The target is a pYEATS domain-containing protein from Flavobacteriaceae, possibly just one domain of it. Its site here is mostly a surface of beta strands, bordered by loops and a little helix.

The target sequence: MKATRFKINKGFENYNISQSYEYIGDDYWDWAVWIEAKKEDLEKIEFVTYNLHHTFINPVRVIKDRESKFKLETSGWGTFTIYAILTFTNNTIIQLEHELELEYPKKTLKSTKKK

The starting binder, a 126-residue nanobody: QVQLVESGGGLVQAGDSLRLSCAASGRGDSRNLMGWFRQALGKEREFVAVITLFVDIPYYTDSVKGRFTISRDNAKNTVYLQMNSLKPEDTAVYYCARTSMVLILPVGDPSQYDYWGQGTQVTVSS

This is the structural model for those sequences.
């Protein structure tokens, strides 16, 4: 395992990647990622660039919509590391990593099956 | 260990163009930033342009936006700075710089860069 050395400036710990997902069948999910931060911290971001797994069409996605917390919505089948580059107006960037987690629905015999 | 070698500097007239090259030798990590800082006589080293080697996203200081373009050739492990519409204020020693593997970077802070070239002189006469 290769250890990665991080250079962290004070204040960058205010930003995280959050996710959601929905299983849609056949080992396939709708999923989303966004930047979780306080409103005043989101205002400092000019745009976010997500880098997805190389198997995606156009894996570099630029998101400028602050109102959605720079949300990227797409779909896929596998788990992988998503990288995000937060670009600020003061010539600062933050590179974040997020391990996409996609879980299958729970099986239940006591309730109506969902589809 | 990464070593950086700049080339392409010289003496030009205002309005001219120059293209700087920085060849990197050694193992590179695609998540690094690489690019250019400059130092004019009697001034501190300042940020010019860097590019994310992972996704080719460029960042520029305000005074060079629209005039300078940073690019790379991954096959040659080389970063280029195309400098158009040169001004006397652009006169400086230009240094190639590269980060180590880092996930969080203020791109314009020279203390964030672990590898530096020897510099190449660019002189723009009026």
């Amino acid at each position: 395992m290769k250890a990665t050395r991080f250079k962290i400036n004070k204040g960058f710990e205010n930003y995280n990647i959050s996710q959601s997902y929905e299983y849609i069948g056949d080992d396939y999910w709708d999923w989303a990622v966004w930047i979780e931060a306080k409103k005043e911290d989101l205002e400092k971001i000019e745009f976010v660039t997500y880098n997805l797994h190389h198997t995606f069409i156009n894996p570099v996605r630029v998101i400028k919509d602050r109102e959605s917390k720079f949300k990227l919505e797409t779909s896929g089948w596998g788990t992988f590391t998503i990288y995000a580059i937060l670009t600020f107006t003061n010539n600062t960037i933050i590179q974040l990593e997020h391990e996409l987690e996609l879980e299958y629905p729970k099986k239940t015999l006591k309730s109506t099956k969902k589809k | 260990q990464v070593q950086l070698v700049e080339s392409g500097g010289g003496l030009v007239q205002a309005g001219d163009s120059l293209r700087l090259s920085c060849a990197a030798s050694g193992r590179g990590d695609s998540r690094n930033l690489m690019g250019w800082f400059r130092q004019a006589l009697g001034k501190e080293r300042e940020f010019v342009a860097v590019i994310t080697l992972f996704v080719d996203i460029p960042y520029y200081t305000d005074s060079v936006k629209g005039r300078f373009t940073i690019s790379r050739d991954n096959a040659k492990n080389t970063v280029y700075l195309q400098m158009n519409s040169l001004k006397p204020e652009d006169t400086a020693v230009y240094y190639c710089a590269r980060t180590s593997m880092v996930l969080i970077l203020p791109v314009g802070d020279p203390s964030q860069y672990d590898y530096w070239g020897q510099g190449t002189q660019v002189t723009v006469s009026s």

Every structure and binding effect described here is computed, not measured in a lab. Numbering runs sequentially along each chain and follows no antibody scheme.

At the start, the nanobody's CDR1 loop touches target Tyr83 and Ile93, while CDR2 lies across target Thr49, Asn51, Val60, Ile85 and Thr87. CDR3 pairs backbone to backbone with target Asn91 and Ile93. Each design swaps binder residues in the best sequence so far, called the reference, and is compared with it.

Should Val107→Thr go into the next round? No; it is predicted to undermine binding. In CDR3, Val107 rests against target Asn91 and Ile93 and shares a backbone hydrogen bond with Asn91. Threonine has a similar shape but trades a methyl for a hydroxyl, which may suit this spot less well. The variant has no reliable pose to check that against.

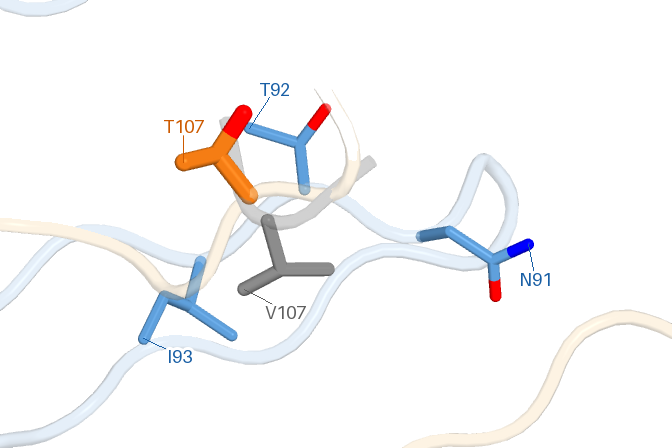
Val107→Thr laid onto the reference pose, with the old side chain gray, the new one orange, and target Asn91, Thr92 and Ile93 blue. Each close-up shows one of several predicted models, with close polar atoms joined by dashes; the discussion ignores those that don't recur across predictions.

Does Met101→Phe retain, exceed or fall short of the reference's binding? It is predicted to exceed it, and becomes the new reference. The CDR3 methionine lies against target Thr4, whereas phenylalanine finds no lasting partner, so the contacts do not explain the gain.

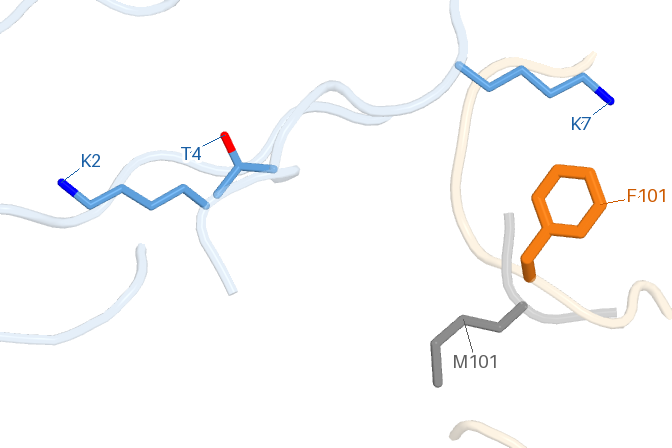
Met101→Phe with target Lys2, Thr4 and Lys7.

What does Arg31→Phe do to the interaction? It loosens the modelled interaction, so arginine stays. In CDR1, Arg31 leans on target Tyr83 and forms a salt bridge with target Glu97. Phenylalanine cannot supply that charge, a plausible reason for the loss, although the variant's placement is uncertain.

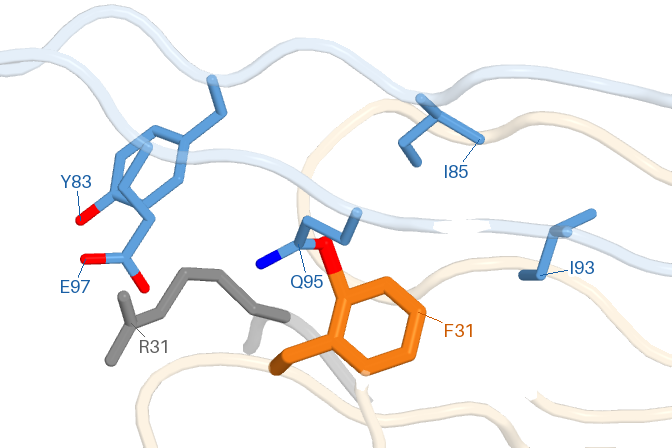
Arg31→Phe with target Tyr83, Gln95 and Glu97.

Is Leu105→Ile worth taking forward? It is optional; predicted binding seems unaffected, and the reference is unchanged. Both residues touch target Ile93 and hydrogen-bond to its backbone through their own. The different branching apparently matters little at this CDR3 position.

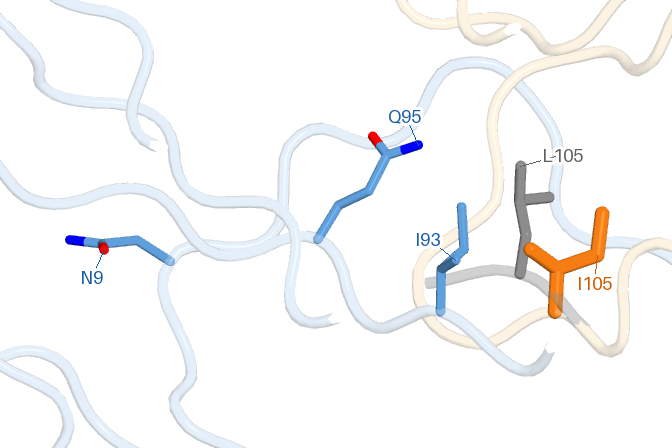
Leu105→Ile with target Asn9, Ile93 and Gln95.

How does Phe54→Leu/Ile104→Glu/Leu105→Ile/Gln112→Glu measure up to the reference? It exceeds it in computed binding, and all four swaps carry forward. In CDR2, Leu54 keeps target Tyr83 but gives up phenylalanine's contacts with Asn51 and Ile85. In CDR3, Glu104 keeps target Ile94 and exchanges packing against Lys7 and Ile8 for a hydrogen bond to the backbone of target Gly11. A carboxylate is a natural partner for backbone NH groups near a helix.

Binder Ile105 behaves as leucine does, and Glu112 has no steady partner here, where glutamine grazes target Lys7. Elsewhere, binder Arg31 gains a backbone hydrogen bond with target Gln95, and binder Leu103 meets target Phe12. This design alone cannot assign the credit to any one swap.

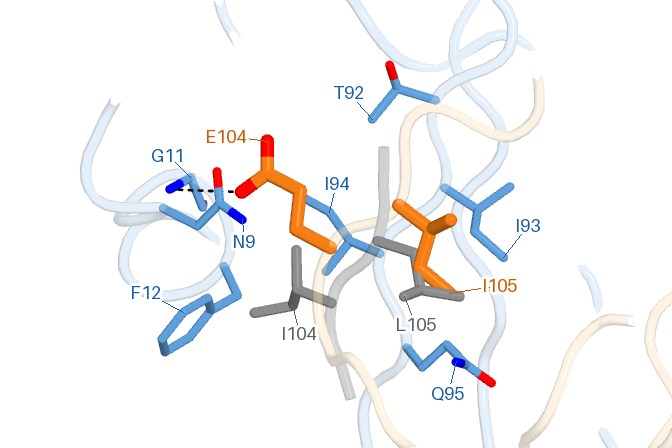
Ile104→Glu/Leu105→Ile with target Gly11, Phe12, Ile93 and Ile94.

How does Val107→Ile affect the interaction? It loosens it greatly in the prediction, and is dropped. Isoleucine keeps valine's contacts with target Asn91 and Ile93, but others disappear: binder Val55 loses target Thr49, binder Ile57 loses target Phe47, and binder Val102 loses its backbone hydrogen bond with target Gln95. The extra bulk may shift how the whole nanobody sits. With threonine also faring worse, the position seems to favor something both small and nonpolar.

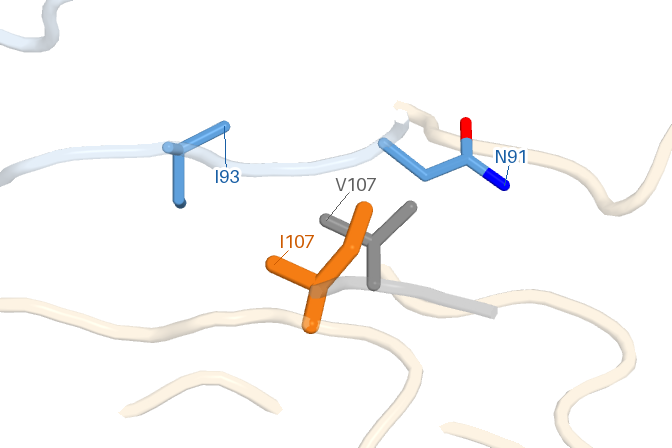
Val107→Ile with target Asn91 and Ile93.

Should Gly108→Ala go into the next round? No; it is predicted to undermine binding severely. Gly108 only brushes target Asn91, and the alanine variant cannot be placed with confidence. Glycine allows backbone angles and tight spaces that alanine tolerates poorly, so CDR3 may need it to take its shape.

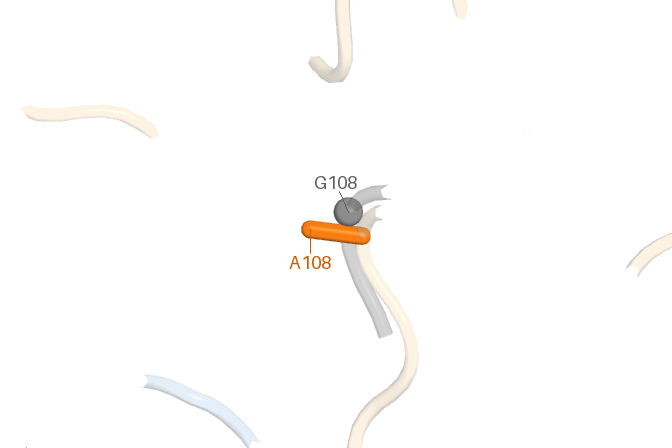
Gly108→Ala laid onto the reference pose, with no target residue close enough to draw.

Does Ile57→Leu match, beat or trail the reference? It beats it in predicted binding and takes its place. In CDR2, isoleucine touches target Phe47 and Thr49, while leucine keeps only Phe47. Farther away, binder Glu104 adds a hydrogen bond to the backbone of target Phe12. Leucine's shape may fit the Phe47 ring in a way that lets the other loops settle.

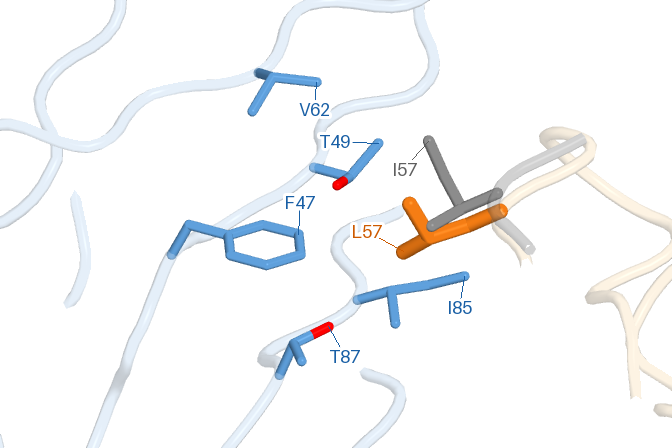
Ile57→Leu with target Phe47, Thr49, Val62, Ile85 and Thr87.

What does Leu54→Phe do to the interaction? It loosens the computed interaction, so leucine stays. Both side chains touch target Asn51 and Tyr83, and the contacts offer no explanation. Still, this reversal isolates one of the four earlier swaps, showing that leucine is preferred in the current background.

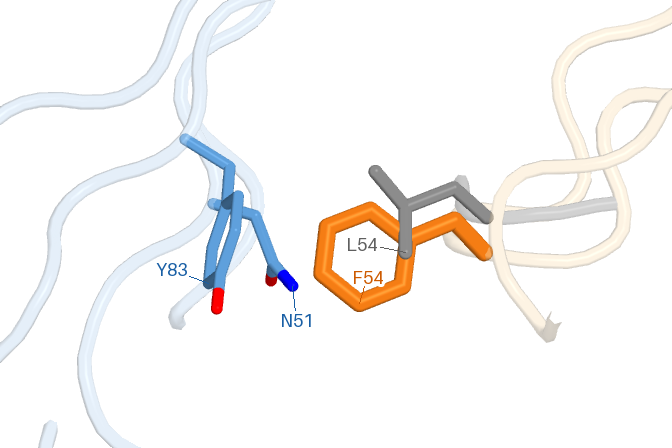
Leu54→Phe with target Asn51 and Tyr83.

Is Val55→Ile worth taking forward? No; it seems to weaken predicted binding. This CDR2 residue keeps target Thr49 and Asn51 but trades Val60 for Ile85. Binder Leu57 also moves from target Phe47 to Ile85, and binder Val102 loses its backbone hydrogen bond with target Gln95. A larger side chain may nudge CDR2 out of its preferred seat.

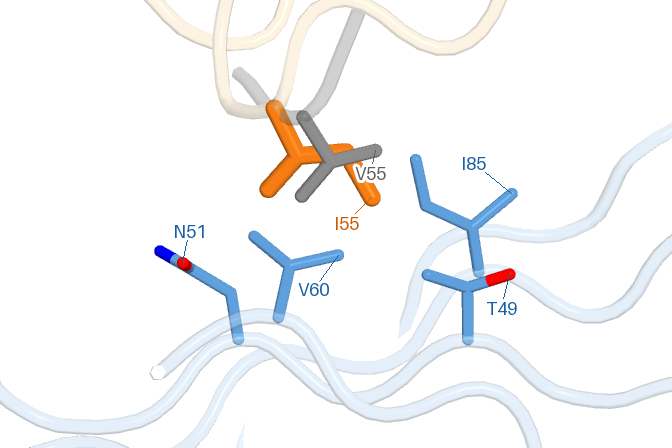
Val55→Ile with target Thr49, Asn51, Val60 and Ile85.

With Leu57 now in the binder, does Gly108→Ala retain, exceed or fall short of the reference's binding? It is predicted to fall far short, and glycine stays. Gly108 has no steady target contact here, and the variant again lacks a dependable pose. That supports a role for glycine in shaping the loop.

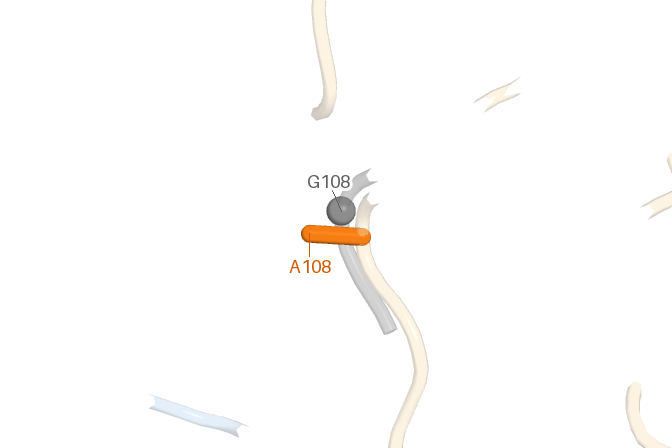
Gly108→Ala laid onto the current reference pose, with no target residue near enough to show.

How does Phe101→Leu affect the interaction? Nothing notable happens; the modelled interaction holds, and the reference keeps phenylalanine. In this reference the ring rests on target Phe6, while leucine has no consistent partner. That aromatic contact therefore appears to contribute little.

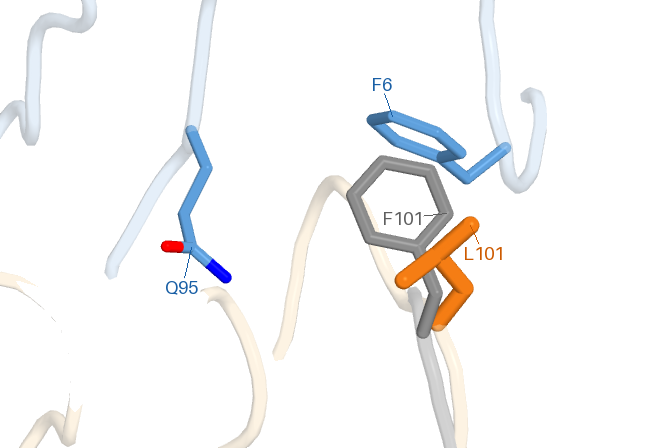
Phe101→Leu with target Phe6 and Gln95.

Should Leu54→Ile go into the next round? No; it is expected to undermine binding. Isoleucine keeps target Tyr83 but loses Asn51, and a salt bridge present in the reference, between binder Glu112 and target Lys7, also goes. Since both isoleucine and phenylalanine trail leucine, the exact shape probably matters as well as hydrophobicity.

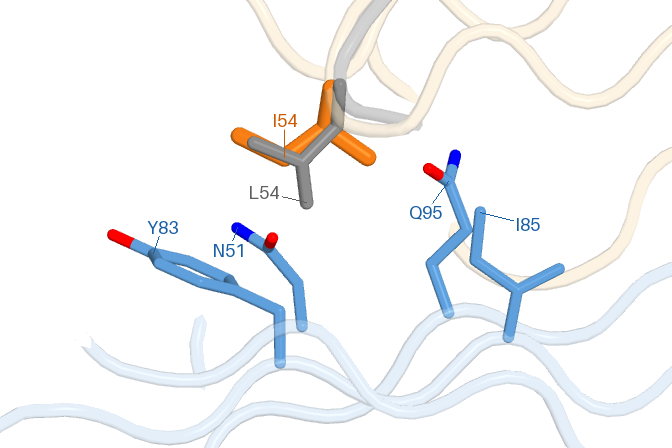
Leu54→Ile with target Asn51, Tyr83, Ile85 and Gln95.

How does Pro106→Asn measure up to the reference? It exceeds it in predicted binding and carries forward. Proline only skims target Asn91 and Thr92, and asparagine adds an equally faint touch on Asn90, too little to explain the gain. Removing the rigid proline ring may help CDR3 lie along the target strand.

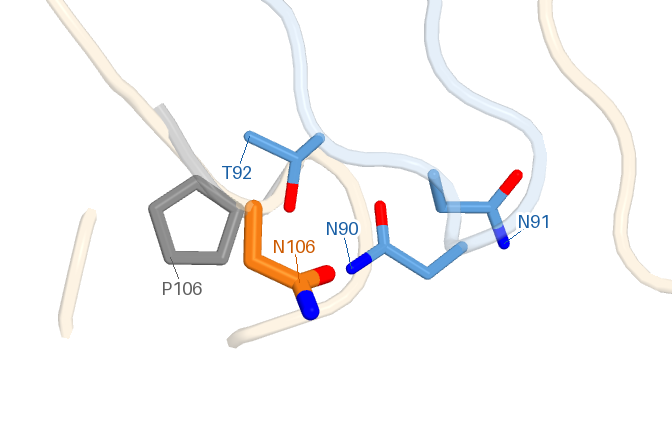
Pro106→Asn with target Asn90, Asn91 and Thr92.

What does Arg31→Ser/Leu54→Phe/Val55→Tyr/Phe101→Pro do to the interaction? It loosens it sharply in the prediction, and none of the swaps is kept. No trustworthy pose emerges, and the blame cannot be divided. Serine cannot replace arginine's salt bridge to target Glu97, and Phe54 has already fared worse alone. Tyrosine may crowd valine's spot on target Asn51 and Val60, while proline may constrain CDR3 where phenylalanine merely grazes target Gln95.

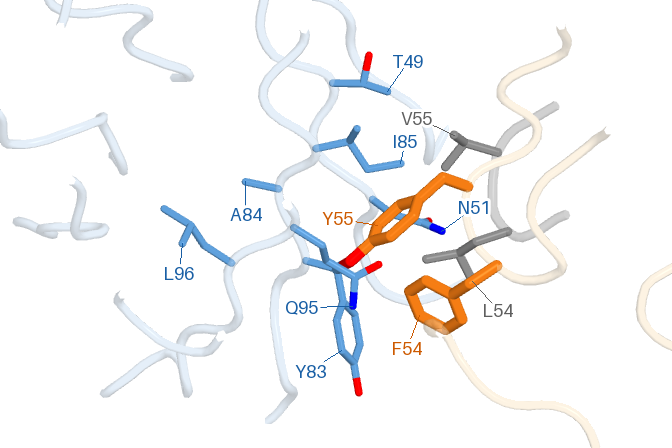
Leu54→Phe/Val55→Tyr with target Thr49, Asn51, Tyr83 and Ile85.

Is Val55→Trp worth taking forward? No; computed binding suffers badly. Tryptophan keeps target Asn51 but leaves Val60 for Tyr83 and Ile85. Binder Arg31 loses its contact with that tyrosine, and binder Leu57 slides from target Phe47 to Thr49 and Ile85. As with isoleucine, added bulk here seems to make new contacts by displacing more useful ones.

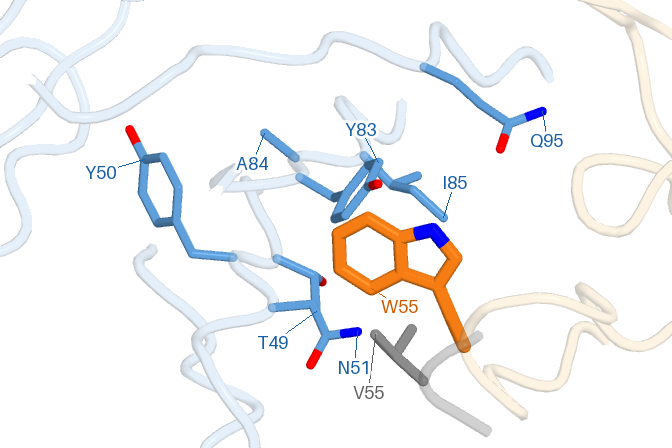
Val55→Trp with target Thr49, Asn51, Tyr83 and Ile85.

The best design overall carries Phe54→Leu/Ile57→Leu/Met101→Phe/Ile104→Glu/Leu105→Ile/Pro106→Asn/Gln112→Glu. It is predicted to bind far better than the starting nanobody, with a confidently modelled interface.

Its sequence: QVQLVESGGGLVQAGDSLRLSCAASGRGDSRNLMGWFRQALGKEREFVAVITLLVDLPYYTDSVKGRFTISRDNAKNTVYLQMNSLKPEDTAVYYCARTSFVLEINVGDPSEYDYWGQGTQVTVSS

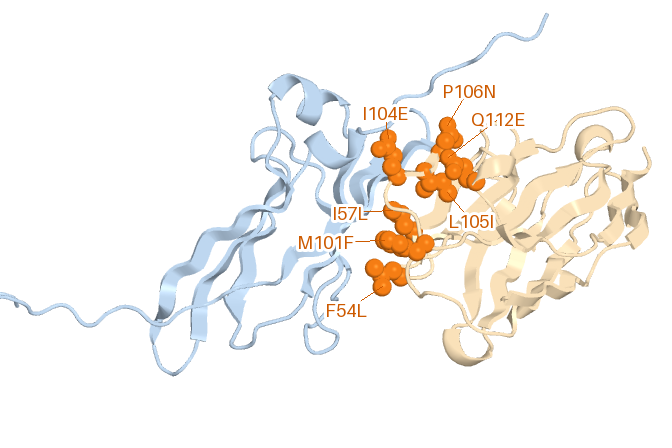
The whole final complex, with the target pale blue, the binder pale orange and the side chains that differ from the start as orange spheres.

So what does this target want from a binder? The predictions favor a CDR3 that pairs with its strand, the backbones of binder Leu103, Ile105 and Val107 bonding to target Gln95, Ile93 and Asn91. Within that loop, they prefer small, nonpolar valine at 107, glycine at 108 and asparagine over proline at 106. Binder Glu104 reaches the backbone of target Gly11 and Phe12, though that swap is never tested alone. Leucine or isoleucine serves at 105, and phenylalanine or leucine at 101.

Across the sheet, they favor modest aliphatic side chains from CDR2: Leu54 on target Asn51 and Tyr83, Val55 on target Asn51 and Val60, and Leu57 on target Phe47. CDR1 does best with positively charged Arg31 facing target Glu97. Binder Leu33, Thr52 and Tyr59 also sit in the interface, but are never varied. The changes the predictions warn against are extra bulk at 55 or 107, threonine at 107, phenylalanine or isoleucine at 54, and the loss of Arg31 or Gly108.